# Side-chain chemistry of a minibinder against a tetratricopeptide repeat protein

Target, a tetratricopeptide repeat protein from Gammaproteobacteria: MDELSKELTESIKSLCSEGYDLYDQKQWERALRVFYRAWNKLPKPQTNYRESGWVLTALGDTYFKAGRFRPAKEALNSALHCPGINYNPFVLLRLGQALLEQGDADKAHQTLAFAYKKGGRQLFESEAPKYLLAALQPPANKD

Starting minibinder, 85 residues: MPRRRRRRRLSPEELYEEFVRAVLRIFSEAQNKIYRRGAMFASSPGSPPSEEELREMLRFFAETLAEAARRVLEAYREYRRRRRR

Modelled complex:
């Protein structure tokens, strides 16, 4: 795991906090712009830091809330490869949700089932019922 | 012509169950917010947080729980209002 300077880490934390304030006001596109400013501060390779995982999780979650499921899936899948994410149950939940919305039912089931294993039923209580159902039931196998 | 309610009035037990489900949803949202933000703190045994990072994390937890508590009180007031009808 590569480490950033303390000043750069704090700058990224500050941008993430600003982005989440906009997110909490449901201003998804404005939040995305702020989270991209945080992303642009990361040195290459941009996925090599624990801060990378923070920013990619924020981007993917915000893309999902904005209904932009393909970029949500891409950001959240990348977040799983960043140091410190460690199959975070929320990241798995959002990735599985984005996969389901993209029509990848098999991969959505696998990912949501893993999210269920890590975070339990509680993880799904605030989400639409279809995601828990997809976690518990594999998609129908048509020959 | 009268405009009826769109559905049957809930029993006192059903109103209480709806309140309980609201509470569970509120705490689920709080937990998920904590999971979402947990990546901003040291989450690995090999990289423990500094005292400053731990204080920051605890402040965030306290704020999240305080908001959840406010939402539970709002849900309780709604439950009592509907039960009095």
């Amino acid at each position: 795991m590569d480490e950033l300077s303390k000043e750069l880490t704090e700058s990224i934390k500050s941008l993430c906090s600003e982005g989440y304030d906009l997110y909490d006001q449901k201003q998804w596109e404005r939040a995305l712009r702020v989270f991209y400013r945080a992303w642009n501060k990361l040195p290459k390779p941009q996925t090599n830091y624990r801060e990378s995982g923070w920013v990619l999780t924020a981007l993917g979650d915000t893309y999902f809330k904005a209904g932009r499921f393909r970029p949500a899936k891409e950001a959240l899948n990348s977040a799983l490869h960043c140091p410190g994410i460690n199959y975070n149950p929320f990241v798995l939940l959002r990735l599985g949700q984005a996969l389901l919305e993209q029509g990848d039912a098999d991969k959505a089931h696998q990912t949501l089932a893993f999210a269920y294993k890590k975070g339990g039923r509680q993880l799904f209580e605030s989400e639409a019922p279809k995601y828990l159902l997809a976690a518990l039931q594999p998609p129908a196998n048509k020959d | 012509m009268p405009r009826r309610r769109r559905r049957r009035r809930l029993s006192p037990e059903e109103l209480y169950e709806e309140f309980v489900r609201a509470v569970l949803r509120i705490f689920s949202e709080a937990q998920n917010k904590i999971y979402r933000r947990g990546a901003m703190f040291a989450s690995s045994p090999g990289s423990p947080p500094s005292e400053e990072e731990l204080r920051e994390m605890l402040r965030f937890f306290a704020e999240t729980l305080a908001e959840a508590a406010r939402r539970v009180l709002e849900a309780y007031r709604e439950y009592r209002r509907r039960r009095r009808r």

The site was mostly helical. It included the target's aromatic Tyr20, Tyr23 and Trp54, acidic Asp61, a nonpolar patch of Pro89, Phe90 and Leu123, and a loop bearing Ser126 and Glu127. The binder laid its first helix across this surface, while its second helix formed salt bridges to target Lys13 and Arg50.

All structures and binding effects described here were computed, and none was measured. Each variant was made from the working design, the best one so far, and every mutation was in the binder.

## 1. Asn32→Phe

The predicted affinity of the Asn32→Phe variant was far lower than that of the starting design. In the first helix, Asn32 had rested against target Phe90 and Leu123, hydrogen-bonding to Ser126 and the Leu123 backbone. The variant could not be placed reliably, plausibly because a bulky phenyl ring cannot supply those bonds. Asn32 stayed.

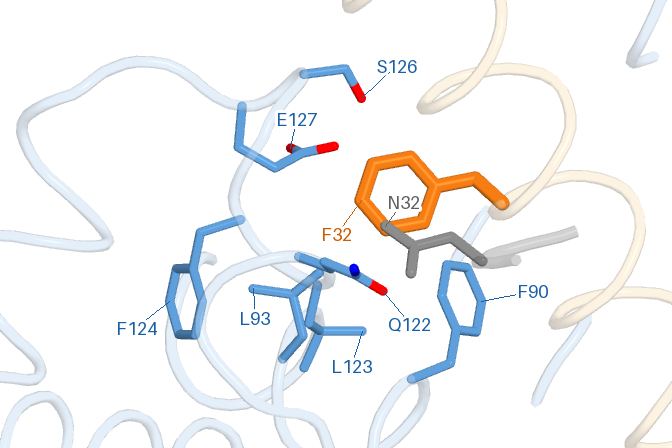
Asn32→Phe is shown with the old side chain gray, the new one orange, and target residues including Phe90, Leu123 and Ser126 blue. Here and below, any dashes link polar atoms that lie close in one sampled model; only those that persist from model to model count as bonds in the text.

## 2. Glu29→Asn, Arg37→Ala, Ala42→Leu

Together, Glu29→Asn, Arg37→Ala and Ala42→Leu were computed to be highly unfavorable for binding and were discarded. Glu29 had lain against target Ser126 and Arg37 against target Tyr20, while loop residue Ala42 had grazed target Arg50. No dependable binding mode emerged, and no single mutation could be blamed.

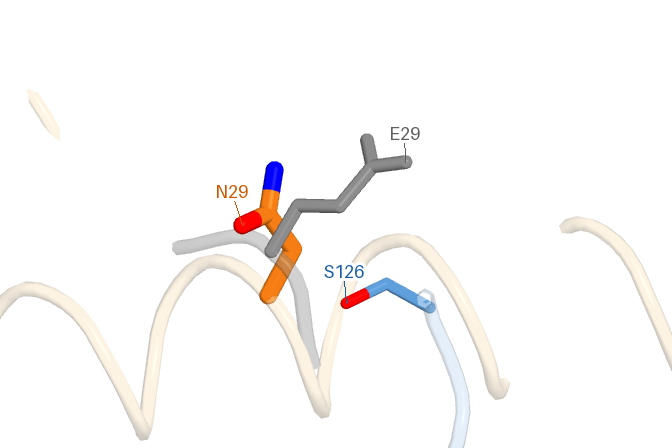
Glu29→Asn is overlaid on the earlier design's pose beside target Ser126.

## 3. Arg25→Lys, Asn32→Asp, Glu56→Trp

With Arg25→Lys, Asn32→Asp and Glu56→Trp, modelled binding was far weaker than that of the working design, which stood. Arg25 had touched target Ser126, and Glu56, in the second helix, had paired with target Lys13. Aspartate lacks asparagine's hydrogen-bond donor and tryptophan cannot form a salt bridge. Either might have mattered, but the variant's placement was too uncertain to tell.

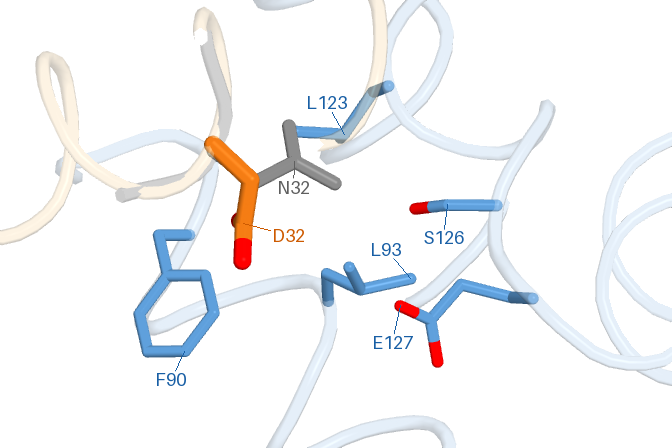
Asn32→Asp is overlaid on the earlier pose near target Phe90, Leu123 and Glu127.

## 4. Glu53→Ile

Glu53→Ile amounted to a neutral change in the prediction and was not adopted. Glu53, in the second helix, had formed a salt bridge with target Arg50, whereas isoleucine made no lasting contact. The bridge therefore seemed dispensable, as ion pairs often are when water competes for them.

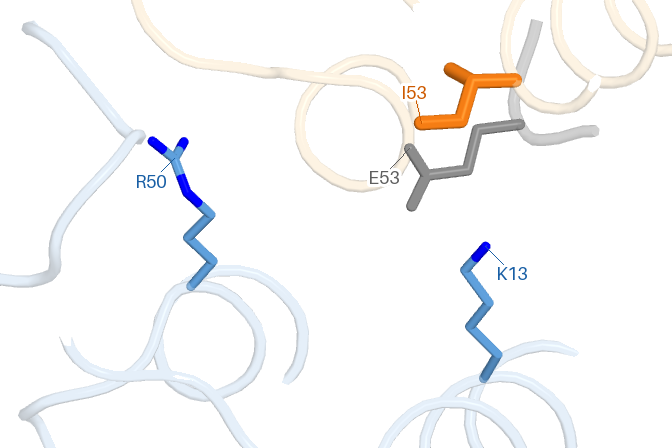
Glu53→Ile is shown with target Lys13 and Arg50.

## 5. Tyr35→Thr

Owing to Tyr35→Thr, the modelled complex weakened, so the first helix kept its tyrosine. Threonine preserved the backbone hydrogen bond to target Asn88 and the contact with Pro89, but met Phe90 instead of Leu123. New bonds from binder Gln31 to target Gln122 and binder Arg37 to target Asp24 did not compensate, suggesting that the ring's reach across the nonpolar patch mattered.

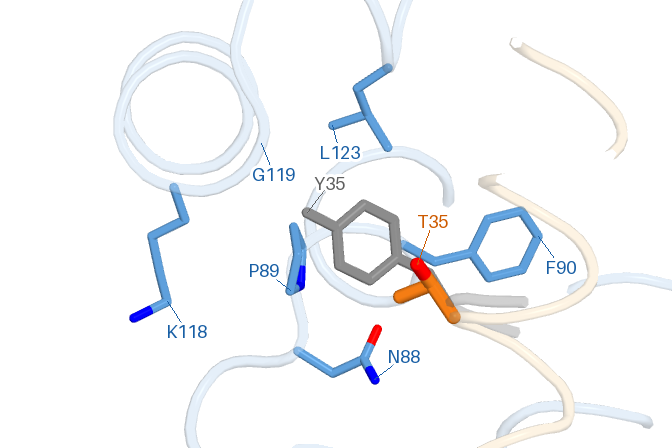
Tyr35→Thr appears with target Asn88, Pro89, Phe90 and Leu123.

## 6. Arg25→Glu, Glu29→Pro, Arg37→Ala

Modelling suggested that Arg25→Glu, Glu29→Pro and Arg37→Ala severely hindered recognition of the target, and they were dropped. The original residues had contacted target Ser126 and Tyr20; the variant found no convincing fit. Proline can distort a helix, and a new acid might repel target Glu125, but neither effect was isolated.

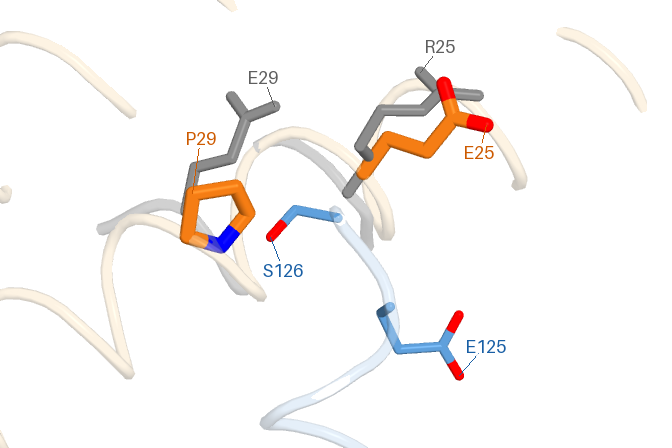
Arg25→Glu and Glu29→Pro are overlaid on the earlier pose with target Glu125 and Ser126.

## 7. Glu29→Val

The Glu29→Val variant's expected affinity about matched that of the working design, which was retained. Valine only brushed target Ser126, where glutamate had packed, and binder Arg37 lost contact with target Tyr20. Neither contact appeared essential.

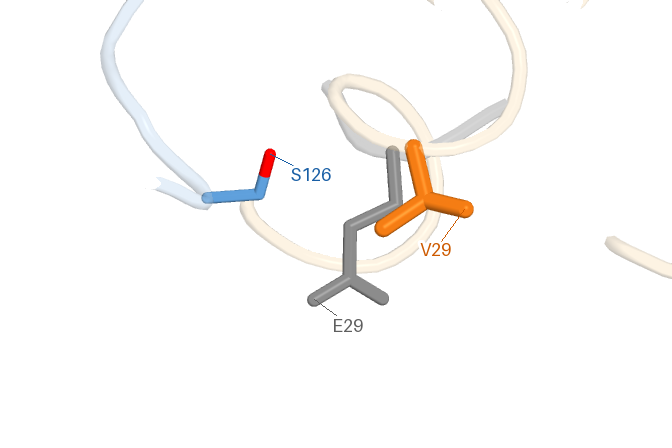
Glu29→Val is shown beside target Ser126.

## 8. Ser28→Thr, Phe41→Tyr, Glu56→Phe

The computed effect of Ser28→Thr, Phe41→Tyr and Glu56→Phe was strongly unfavorable, and none was kept. Ser28, in the first helix, had hydrogen-bonded to the target backbone at Gln122 and Ser126, while Phe41 had made no persistent contact. No trustworthy complex resulted. Threonine's extra methyl might have crowded that backbone, although Glu56 also gave up the charge that paired with target Lys13.

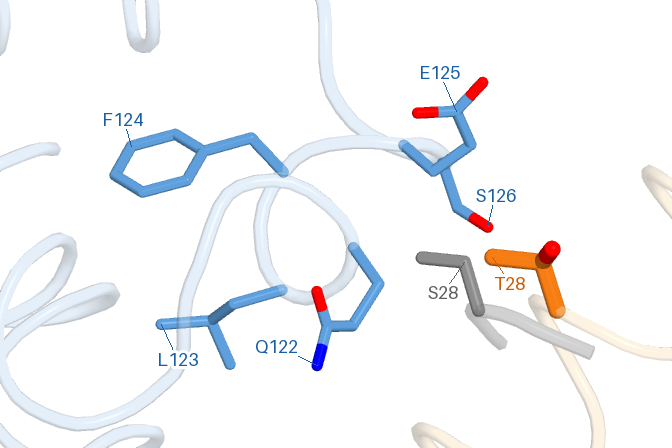
Ser28→Thr appears with target Gln122 through Ser126.

## 9. Gln31→Lys

For Gln31→Lys, predicted binding was weaker than that of the working design, so glutamine remained. This first-helix residue had leaned on target Gln122. A positive charge may have suited the spot less than a neutral amide, but without a reliable placement the contacts offered no explanation.

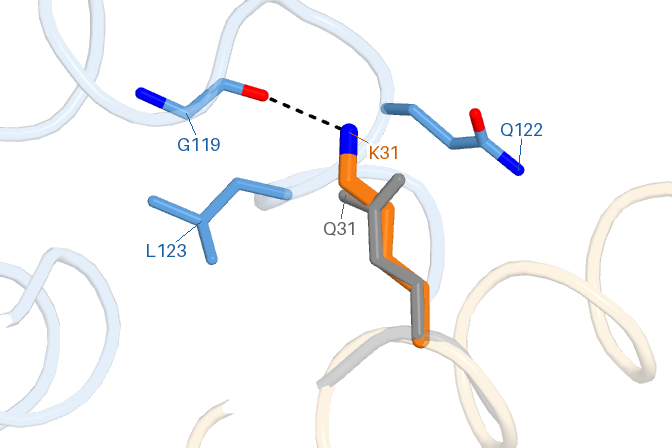
Gln31→Lys is shown with target Gly119, Gln122 and Leu123.

## 10. Asn32→Gln

Asn32→Gln was a predicted improvement and entered the working design. Glutamine kept the contact with target Phe90 and the hydrogen bonds to Ser126 and the Leu123 backbone. It also packed against Leu93 in place of Leu123 and bonded to Glu127.

Nearby, binder Ser28 and Gln31 gained hydrogen bonds to the target backbone, though binder Arg37 left target Tyr20. The extra methylene apparently extended the amide's reach while preserving its chemistry.

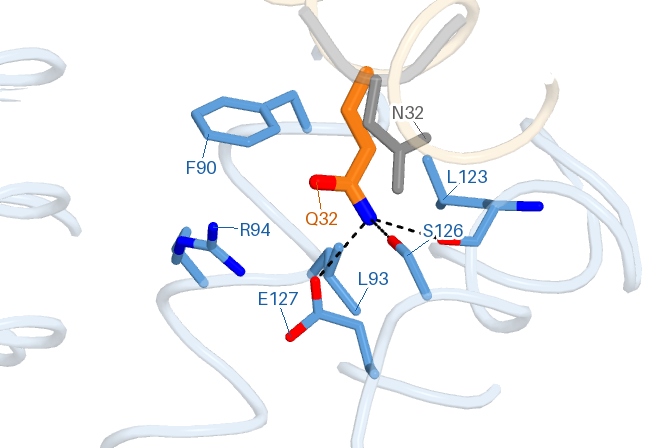
Asn32→Gln appears among target Phe90, Leu93, Leu123, Ser126 and Glu127.

## 11. Ser28→Thr, Phe41→Gln, Ser44→Leu

With Ser28→Thr, Phe41→Gln and Ser44→Leu, the computed complex weakened greatly, and the set was rejected. Ser28 had been bonded to the target backbone at Gln122, Leu123, Glu125 and Ser126. Phe41 had only skimmed target Arg50 and Trp54, and loop residue Ser44 had no stable partner. The variant's position was unresolved. Suspicion again fell on Thr28, although it was never tested alone.

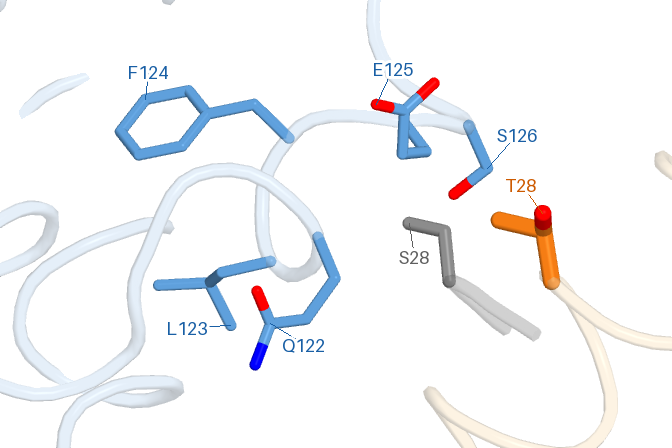
Ser28→Thr is shown with target Gln122, Leu123, Glu125 and Ser126.

## 12. Arg37→Gln

The model suggested that Arg37→Gln enhanced recognition of the target, and it was carried forward. Arginine had no longer held a regular contact, whereas glutamine settled against target Tyr20. Binder Arg36 gained packing and a hydrogen bond with target Tyr23, and the backbone of binder Met40 bonded to target Lys13. Backbone bonds from binder Ala39 and Met40 to target Trp54 were lost. The net gain may have come from a better fit against the tyrosines.

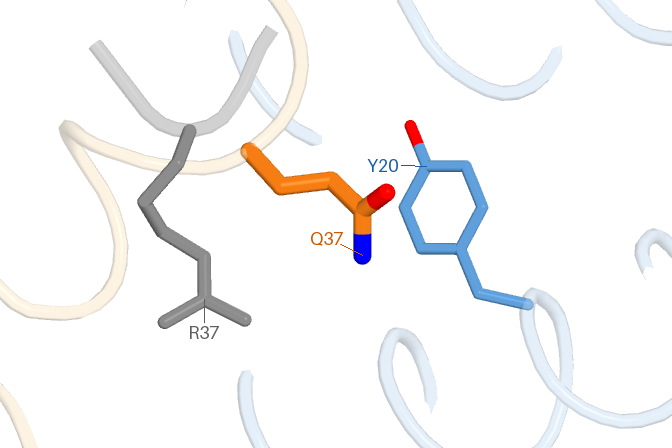
Arg37→Gln is shown beside target Tyr20.

## 13. Phe27→Leu

The Phe27→Leu variant's predicted affinity was about the same as the working design's, and the variant was set aside. Both side chains, in the first helix, made only glancing contact with target Gln122, so the ring seemed to contribute little.

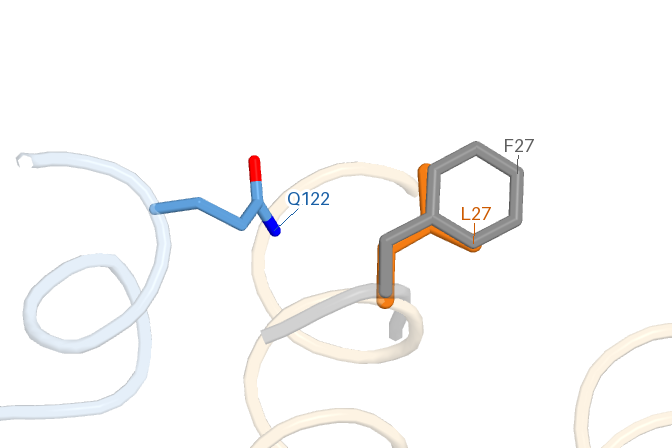
Phe27→Leu appears near target Gln122.

## 14. Phe27→Leu, Ala39→Pro, Arg85→Gln

Phe27→Leu, Ala39→Pro and Arg85→Gln were together favorable for modelled binding, and all joined the working design. Late in the first helix, Ala39 had scarcely reached target Arg50 and Trp54; with proline, the backbone hydrogen bond to Trp54 returned. Position 27 still grazed target Gln122, and terminal position 85 had no lasting contact before or after. Proline's rigidity might have oriented the backbone, but its contribution was not isolated.

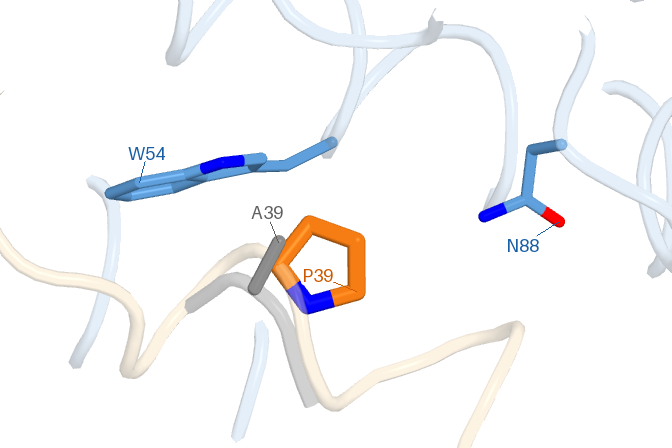
Ala39→Pro is shown with target Trp54 and Asn88.

## 15. Glu29→Ser, Arg36→Asn, Gln37→Thr

The variant with Glu29→Ser, Arg36→Asn and Gln37→Thr was expected to bind far more weakly than the working design and was discarded. Arg36 had lain against target Tyr20, Tyr23 and Phe90, hydrogen-bonded to Tyr23 and formed a salt bridge with Asp61. Glu29 and Gln37 had touched target Ser126 and Tyr20, respectively. No credible arrangement emerged. Losing arginine's length and charge was a likely but unproven cause.

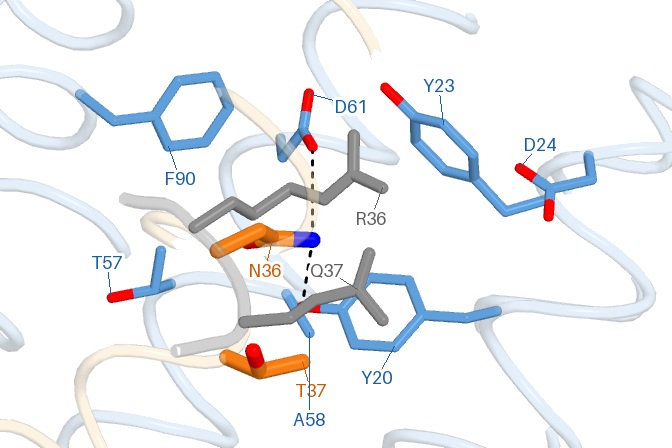
Arg36→Asn and Gln37→Thr are shown with target Tyr20, Tyr23, Asp61 and Phe90.

## 16. Gln37→Phe

Gln37→Phe weakened the predicted complex, so glutamine stayed. Phenylalanine still met target Tyr20, but binder Arg36 no longer packed against target Tyr23, nor binder Met40 against target Cys16. The ring may have displaced its neighbors, at a cost outweighing any relief as binder Glu56 parted from the like-charged target Glu10.

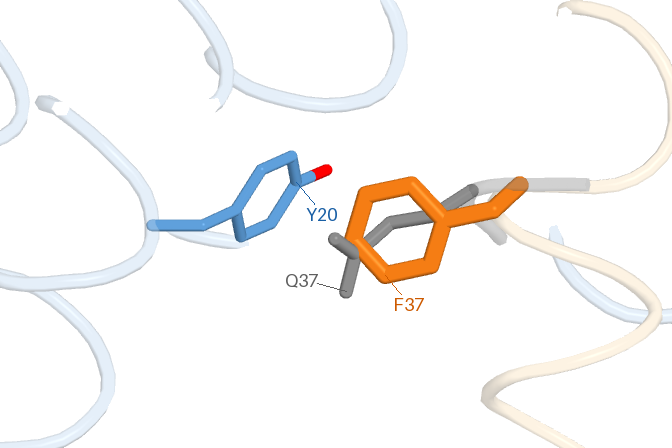
Gln37→Phe appears beside target Tyr20.

## The final design

The best design was variant 14, carrying Phe27→Leu, Asn32→Gln, Arg37→Gln, Ala39→Pro and Arg85→Gln. Its predicted binding was far better than the starting design's, and its interface was modelled with confidence.

Final sequence: MPRRRRRRRLSPEELYEEFVRAVLRILSEAQQKIYRQGPMFASSPGSPPSEEELREMLRFFAETLAEAARRVLEAYREYRRRRRQ

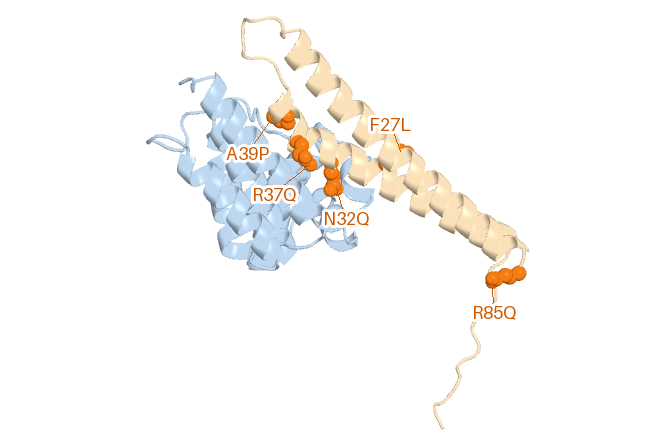
The whole final complex is shown with the target pale blue, the binder pale orange, and side chains differing from the start as orange spheres.

## What this target wanted from a binder

The predictions favored an interface carried by the binder's first helix. Small, polar Ser28 and the neutral amides Gln31 and Gln32 bonded to the target backbone around Leu123. Aromatic Tyr35 covered target Pro89 and Leu123, while long, positive Arg36 linked the target's tyrosines to Asp61. Glutamine was preferred to arginine or phenylalanine at 37, and Pro39 and nonpolar Met40 met target Trp54. Binder positions 27, 29 and 53 tolerated the single mutations tried.

The predictions argued against phenylalanine at 32 or 37, lysine at 31 and threonine at 35. Combinations that replaced Ser28 or Arg36, or put proline at 29 or aspartate at 32, also fared badly, though the share of each mutation remained uncertain.